# Reading a nanobody's interface with a TfoX family protein

A lysine sits in a loop just beyond three consecutive methionines in the target, a TfoX family protein from Sphingobacterium. In the starting model, a nanobody gathered side chains from its framework and all three binding loops (CDR1 to CDR3) around that lysine. All structures and outcomes here were computed, and none was measured.

Target: MAYNNELVNRVRERLSLEDNMEVEEKKMFSGLSFLVNGKMCINISHDNLMCRYNAELEDEVSGKKGFLPMMMKGKQLKGYCYVEPSGFQKSDDFEYWIKTCLDYNPSAKASKKKM

Starting nanobody: QVQLVESGGGLVQPGGSLRLSCAASGSDIEFNVNGWYRQAPGKQRELVAHITMDGDTDYADSVKGRFTISRDNAKNTVYLQMNSLKPEDTAVYYCNEEGPSFLRGDTITPSEYDSWGQGTQVTVSS

The predicted pose of the binder on its target:
Amino acid sequence: MAYNNELVNRVRERLSLEDNMEVEEKKMFSGLSFLVNGKMCINISHDNLMCRYNAELEDEVSGKKGFLPMMMKGKQLKGYCYVEPSGFQKSDDFEYWIKTCLDYNPSAKASKKKM
Amino acid sequence: QVQLVESGGGLVQPGGSLRLSCAASGSDIEFNVNGWYRQAPGKQRELVAHITMDGDTDYADSVKGRFTISRDNAKNTVYLQMNSLKPEDTAVYYCNEEGPSFLRGDTITPSEYDSWGQGTQVTVSS
């Protein structure tokens, strides 16, 4: 498992500012995932963010600096992407991705049912 | 370390059924693409079925309508229900788990991991 601990700390600190959220950290996707209310919300893989987003926002999110479409079996898995560091170095850009993930999270499928 | 263990293979008559299981450990199948492949003697390994992490399935034309891939996230297990088996289905069946990758420009990066089981023999003989 390889993930940037400074980025993990940055995401952890940002999520700690949210009220009424249950946050769990779990190794997933060859990185470290933040599960919010039992649902995978955002993952850190190497130096990248991995984000879940509302697929209806594809045109908006795909135009952001640092956006990389997630691929599985040669097809894009819409609603998931990676973001390179250039896409979140600025605090406003980082906040964009955090809010994008948090806005989608209530609609996300649960990561595990047995707790 | 991801480990995949297949079971459920065996000898069956044409028209029979078998259910293959693939128990995964060291990974969470809910967040990967899982698949079944098969390799008959003298042939290349071929895709039989896969299931994506959002639950979409896809099948080789030769098995559509006869085989069903499914998974049980609580048991971390992927299944292949094989009905109406034919001698042509005789092969070693392998389960596979592939992690995500991303597209940069026109290049898809390699997946972080691509894991395979040891295989289970299915023999359909008249």
């Amino acid at each position: 498992m390889a993930y940037n601990n400074e980025l993990v700390n940055r995401v952890r600190e940002r999520l700690s500012l949210e009220d009424n959220m249950e946050v769990e950290e779990k190794k997933m996707f060859s990185g470290l995932s933040f599960l919010v209310n039992g649902k995978m919300c955002i993952n850190i893989s190497h130096d990248n963010l991995m984000c879940r987003y509302n697929a209806e926002l594809e045109d908006e999110v795909s135009g952001k600096k640092g956006f990389l479409p997630m691929m599985m079996k040669g097809k894009q898995l819409k609603g998931y992407c990676y973001v390179e560091p250039s896409g979140f170095q600025k605090s406003d850009d980082f906040e964009y991705w955090i809010k994008t993930c948090l806005d989608y999270n209530p609609s996300a499928k649960a990561s595990k049912k047995k707790m | 370390q991801v480990q995949l263990v297949e079971s459920g293979g065996g000898l069956v008559q044409p028209g029979g059924s078998l259910r293959l299981s693939c128990a995964a450990s060291g990974s969470d199948i809910e967040f990967n693409v899982n698949g079944w492949y098969r390799q008959a003697p003298g042939k290349q390994r071929e895709l039989v079925a896969h299931i994506t992490m959002d639950g979409d399935t896809d099948y080789a034309d030769s098995v559509k309508g006869r085989f069903t891939i499914s998974r049980d996230n609580a048991k971390n297990t992927v299944y292949l229900q094989m009905n109406s088996l034919k001698p042509e289905d005789t092969a070693v069946y392998y389960c596979n788990e592939e992690g995500p990758s991303f597209l940069r420009g026109d290049t898809i990066t390699p997946s972080e991991y691509d894991s395979w089981g040891q295989g289970t023999q299915v023999t359909v003989s008249s």

A script made each variant from the baseline, the best design up to that point. Residues are numbered sequentially along each chain, without an antibody numbering scheme.

## Around the methionine run

P100G, in CDR3, probably impaired binding, according to the prediction. The binder's Pro100 had rested against target Phe29, Met70 and Met72, whereas the glycine variant could not be placed reliably. Glycine removes both a nonpolar ring and a backbone restraint, and either loss may have mattered. The starting design remained the baseline.

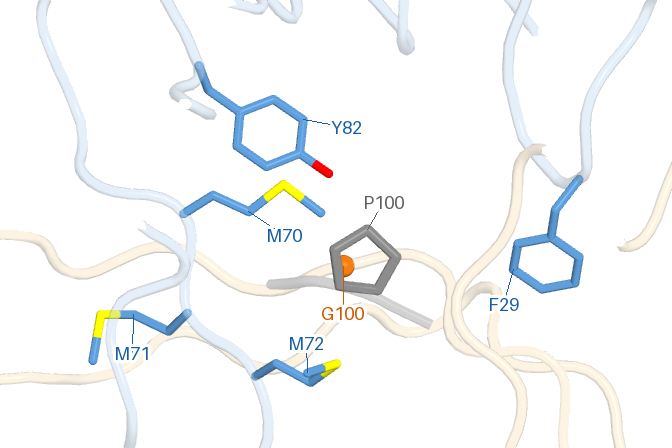
P100G near target Phe29, Met70 and Met72, with the old side chain in gray, the new in orange and target residues in blue. Dashes in these pictures mark polar contacts in a single prediction; only those that persist from model to model count as bonds in the text.

The nanobody carrying T52Y outperformed the baseline in predicted binding. Its CDR2 threonine had made no consistent contact, but tyrosine reached target Met72 and Lys75. An aromatic ring offers a broad face to methionine and to the hydrocarbon stem of lysine, which plausibly explained the gain. This variant became the baseline.

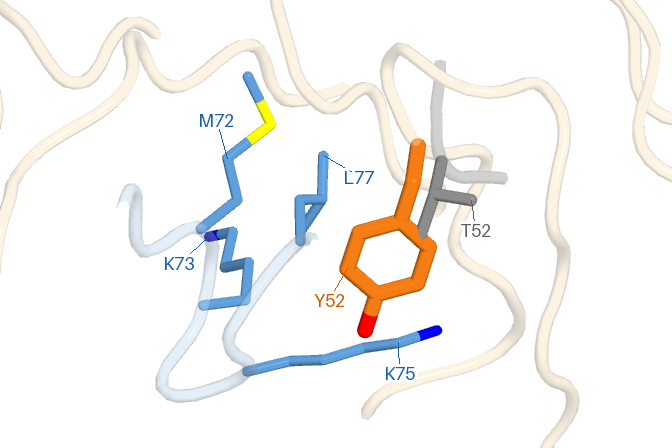
T52Y beside target Met72, Lys73, Lys75 and Leu77.

All told, the P100F variant was predicted to bind far more weakly and was dropped. Phenylalanine kept proline's target partners, Met70 and Met72, and added Phe29. However, the nanobody shifted, separating its Tyr52 from target Met72 and its Val33 from target Lys73. The bigger ring apparently fitted only at its neighbors' expense.

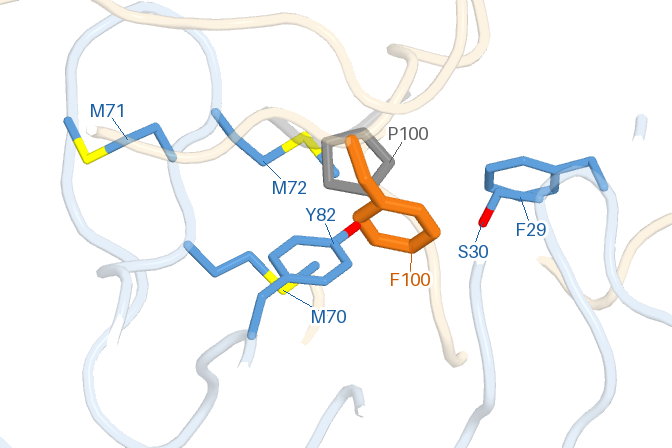
P100F with target Phe29, Met70, Met72 and Tyr82.

In the modelled complex, F31W+P100G bound much less favorably than the baseline and was discarded. In CDR1, tryptophan retained target Met28 and Met40 but exchanged Met50 for Leu35. Glycine gave up target Met70 and Met72 and merely grazed Tyr82. P100G had already hurt on its own, so tryptophan's share of the damage was uncertain.

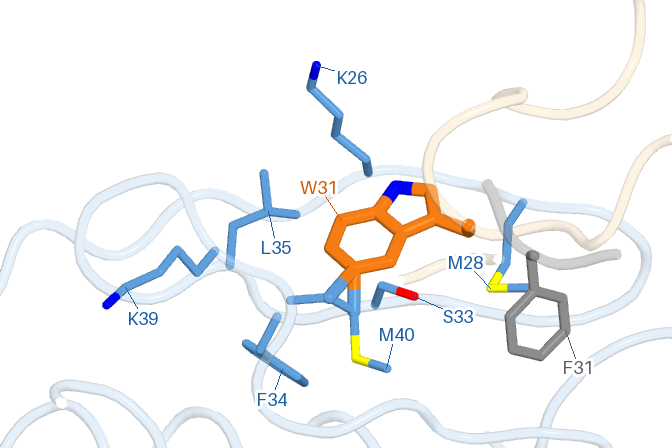
F31W among target Met28, Leu35 and Met40.

## Along the target's strand and into CDR2

F102Y+L103R was expected to raise affinity, and both CDR3 substitutions entered the baseline. Tyrosine lay against target Leu68 and Tyr82, as phenylalanine had. Arginine preserved leucine's backbone hydrogen bond to target Pro69 and its packing with Pro69 and Met71. Elsewhere, binder Asp54 met target Leu77, and binder Glu112 settled against target His46. Both substitutions add polarity while retaining nonpolar surface, which may suit a partly exposed strand, but neither could be credited alone.

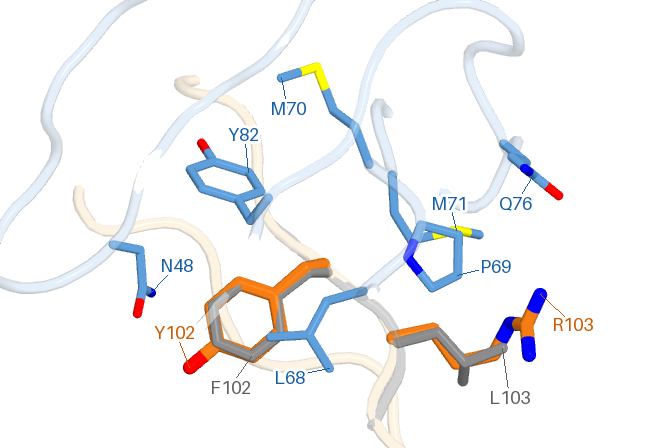
F102Y+L103R along target Leu68, Pro69, Met71 and Tyr82.

M53P+R103Q probably weakened binding, as computed, and was not kept. In CDR2, Met53 had nestled among target Met50, Met70, Met72, Leu77 and Tyr80, of which proline reached only Met72 and Leu77. Glutamine maintained arginine's contacts along the strand. Lost hydrophobic packing at position 53 was therefore the likelier cause, though it was not tested separately.

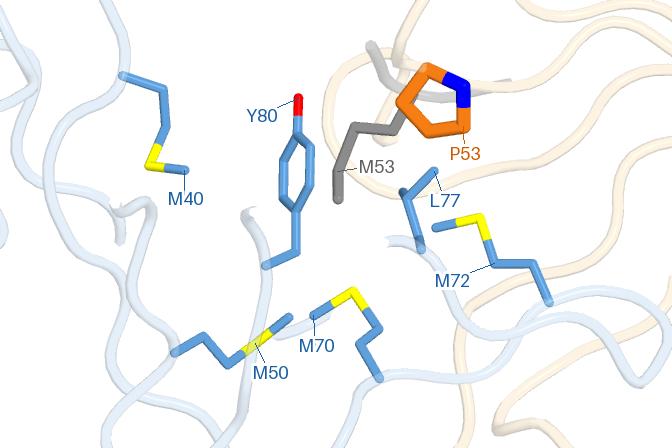
M53P facing target Met50, Met70, Met72, Leu77 and Tyr80.

## The charged contacts

With D56R+E98D, the nanobody roughly matched the baseline in predicted binding, so the baseline stood. In CDR2, arginine traded aspartate's salt bridge to target Lys75 for contact with Leu77 and a hydrogen bond to the Lys78 backbone, perhaps an even exchange. In CDR3, the shorter acid at position 98 still paired with target Lys73.

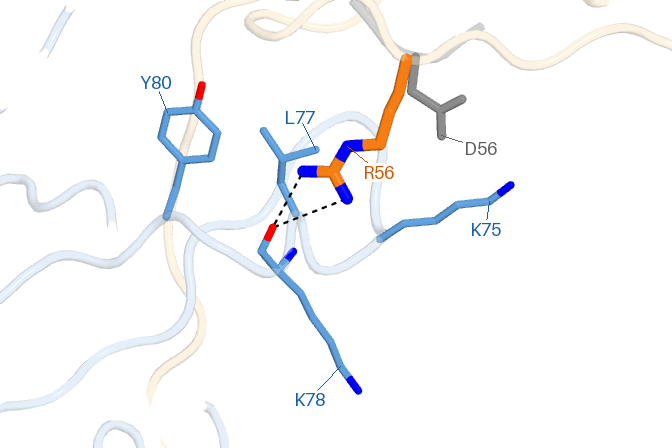
D56R near target Lys75, Leu77 and Lys78.

Overall, the N96L variant was predicted to bind far more weakly and was set aside. Asn96, at the base of CDR3, had hydrogen-bonded to target Lys73, while leucine found no lasting partner. Binder Val33 also lost touch with that lysine. A leucine side chain cannot accept a hydrogen bond, so it probably left the lysine's charge less well accommodated.

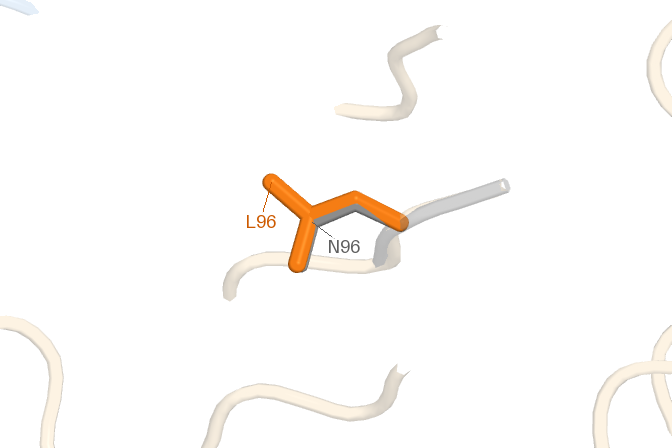
N96L, with the previous binder superimposed on the new pose.

In the modelled complex, R104K bound about as favorably as the baseline, which kept its arginine. Either CDR3 residue lay against target Leu68 and formed a salt bridge with Glu84. A long, positively charged side chain seemed sufficient here.

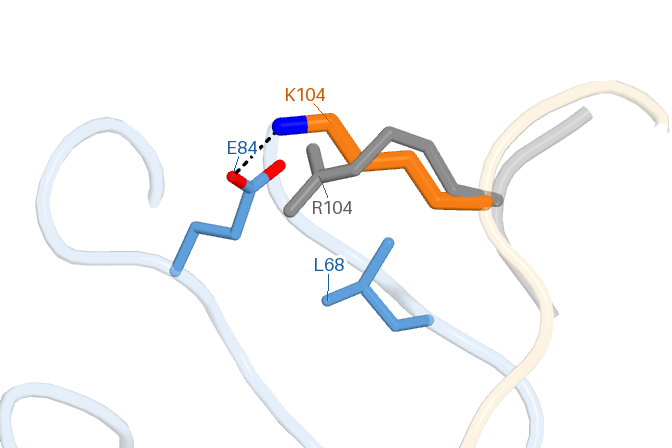
R104K beside target Leu68 and Glu84.

## The middle of CDR3 and the neighboring loops

S101M was expected to lower affinity and was left behind. This CDR3 position kept its backbone hydrogen bond to target Met71, and the new side chain added packing against the same residue. The contacts did not explain the decline.

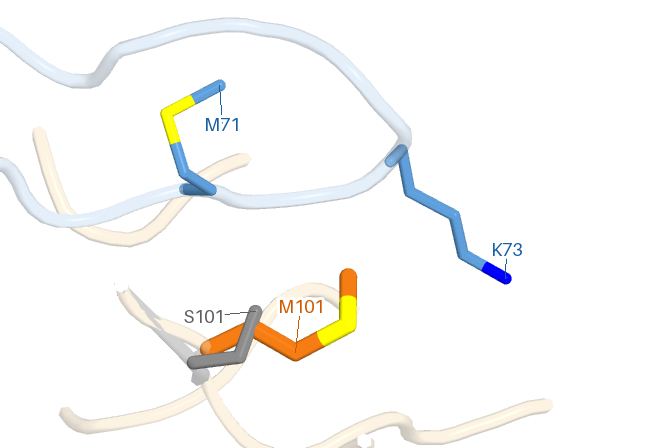
S101M with target Met71 and Lys73.

D28I+E98V was predicted to impair binding severely, and the baseline stayed. In CDR1, isoleucine leaned on target Lys26 and Met28, which aspartate had only brushed. Valine at position 98 still touched target Lys73 but could not form the salt bridge. Since the earlier variant with aspartate there had held level, the missing charge was a reasonable suspect, although D28I may have contributed.

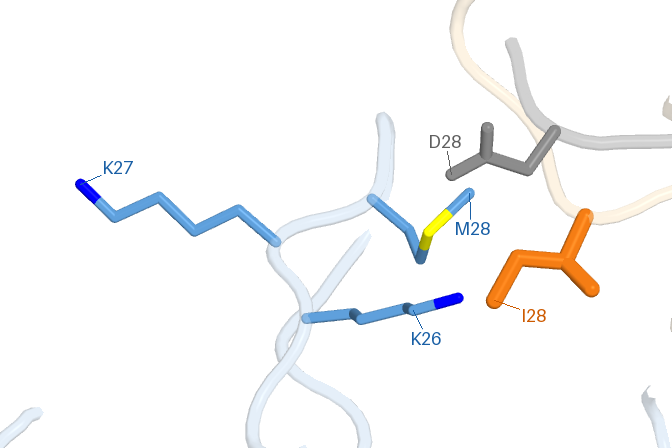
D28I next to target Lys26, Lys27 and Met28.

The nanobody carrying P100I+Y102F fell far short of the baseline in predicted binding and was rejected. Isoleucine held target Met70 but lost Met72, while phenylalanine retained Leu68 and Tyr82. Binder Val33 and His50 both came away from target Lys73. The pair's effects could not be separated, but the result fitted a preference for proline's compact, constrained ring.

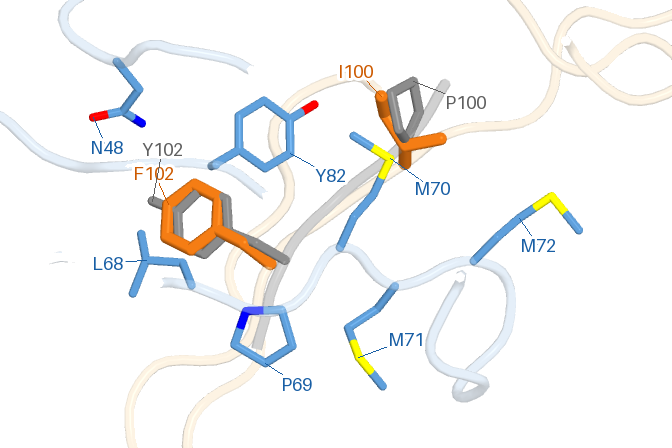
P100I+Y102F with target Leu68, Met70, Met72 and Tyr82.

Taken together, V33I+D54R gave much weaker computed binding and was not adopted. In CDR1, isoleucine kept valine's contacts with target Met72 and Lys73. In CDR2, arginine retained target Leu77 and added Tyr80 and a hydrogen bond to the Lys78 backbone. Meanwhile, binder Met53 lost target Met70, and binder Glu112 lost target His46. Extra bulk at either position may have disturbed the wider fit.

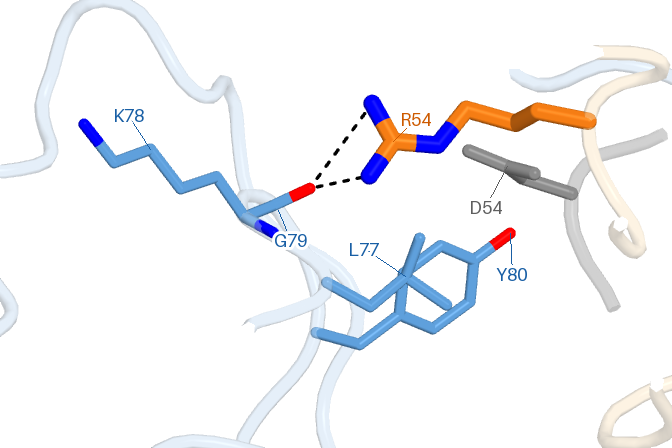
D54R beside target Leu77, Lys78 and Tyr80.

In simulations, S101E+Y102L was predicted to bind less favorably than the baseline and went no further. Glutamate preserved the backbone bond to target Met71, but leucine kept only Tyr82 of tyrosine's target partners, losing Leu68. The backbone bond between binder Arg103 and target Pro69 also disappeared. An aromatic ring may help seat this stretch of CDR3, though the added negative charge could also have mattered.

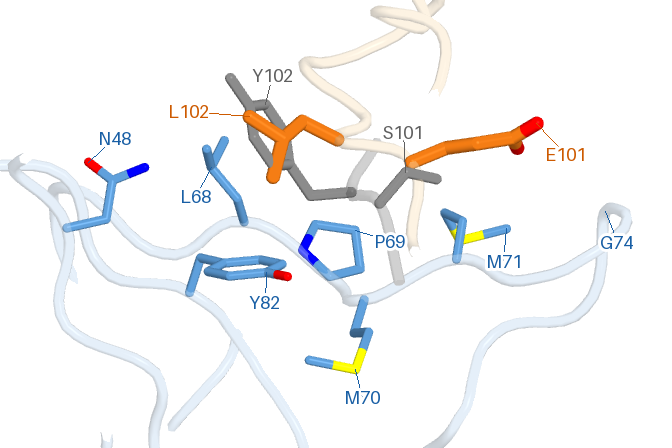
S101E+Y102L along target Leu68, Pro69, Met71 and Tyr82.

S101V was expected to leave affinity essentially intact, and serine stayed. Like methionine, valine maintained the backbone bond to target Met71 and added side-chain packing there. The position may tolerate short side chains more readily than long ones, with little to gain from extra contact.

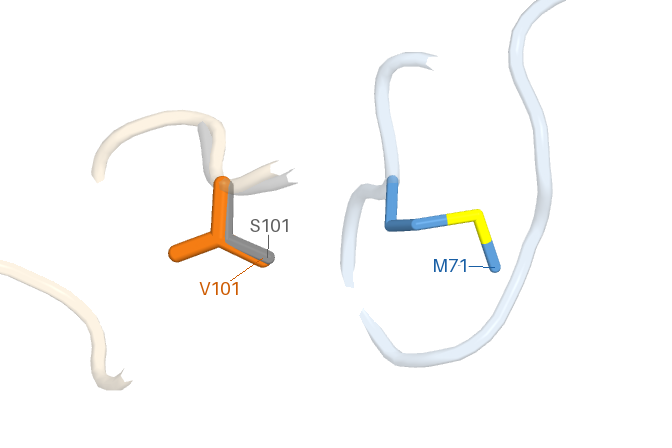
S101V against target Met71.

## The whole interface

The best design carried T52Y+F102Y+L103R. Its predicted binding was far better than that of the starting nanobody, although the interface was modelled with only moderate confidence.

Final nanobody: QVQLVESGGGLVQPGGSLRLSCAASGSDIEFNVNGWYRQAPGKQRELVAHIYMDGDTDYADSVKGRFTISRDNAKNTVYLQMNSLKPEDTAVYYCNEEGPSYRRGDTITPSEYDSWGQGTQVTVSS

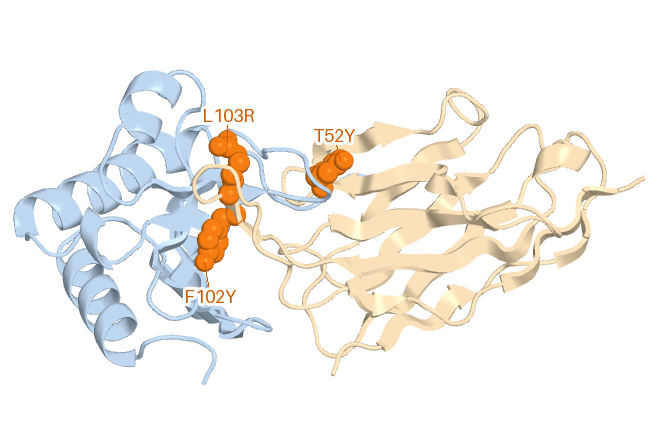
The final complex, with the target in pale blue, the binder in pale orange and the side chains of T52Y+F102Y+L103R as orange spheres.

The predictions favored a binder that surrounds target Lys73 with a hydrogen-bond acceptor at position 96, an acid at 98, and packing from its own Val33 and His50. Over the target's methionine-rich surface, they favored tyrosine at binder position 52, a long hydrophobic side chain at 53 and proline at 100, with Phe31 covering target Met28 and Met40. Along the target's strand, they favored backbone hydrogen bonds from binder positions 101 and 103, a short side chain at 101, Tyr102 together with Arg103, and either arginine or lysine at 104.

The changes to avoid, on these predictions, were replacing the binder's Pro100, making its positions 96 or 98 nonpolar, and placing a long side chain at 101. Paired substitutions also cautioned against shortening Met53, removing the ring at 102, or enlarging positions 33 and 54 together. New local contacts were a poor guide whenever established ones around the target's methionine run were lost.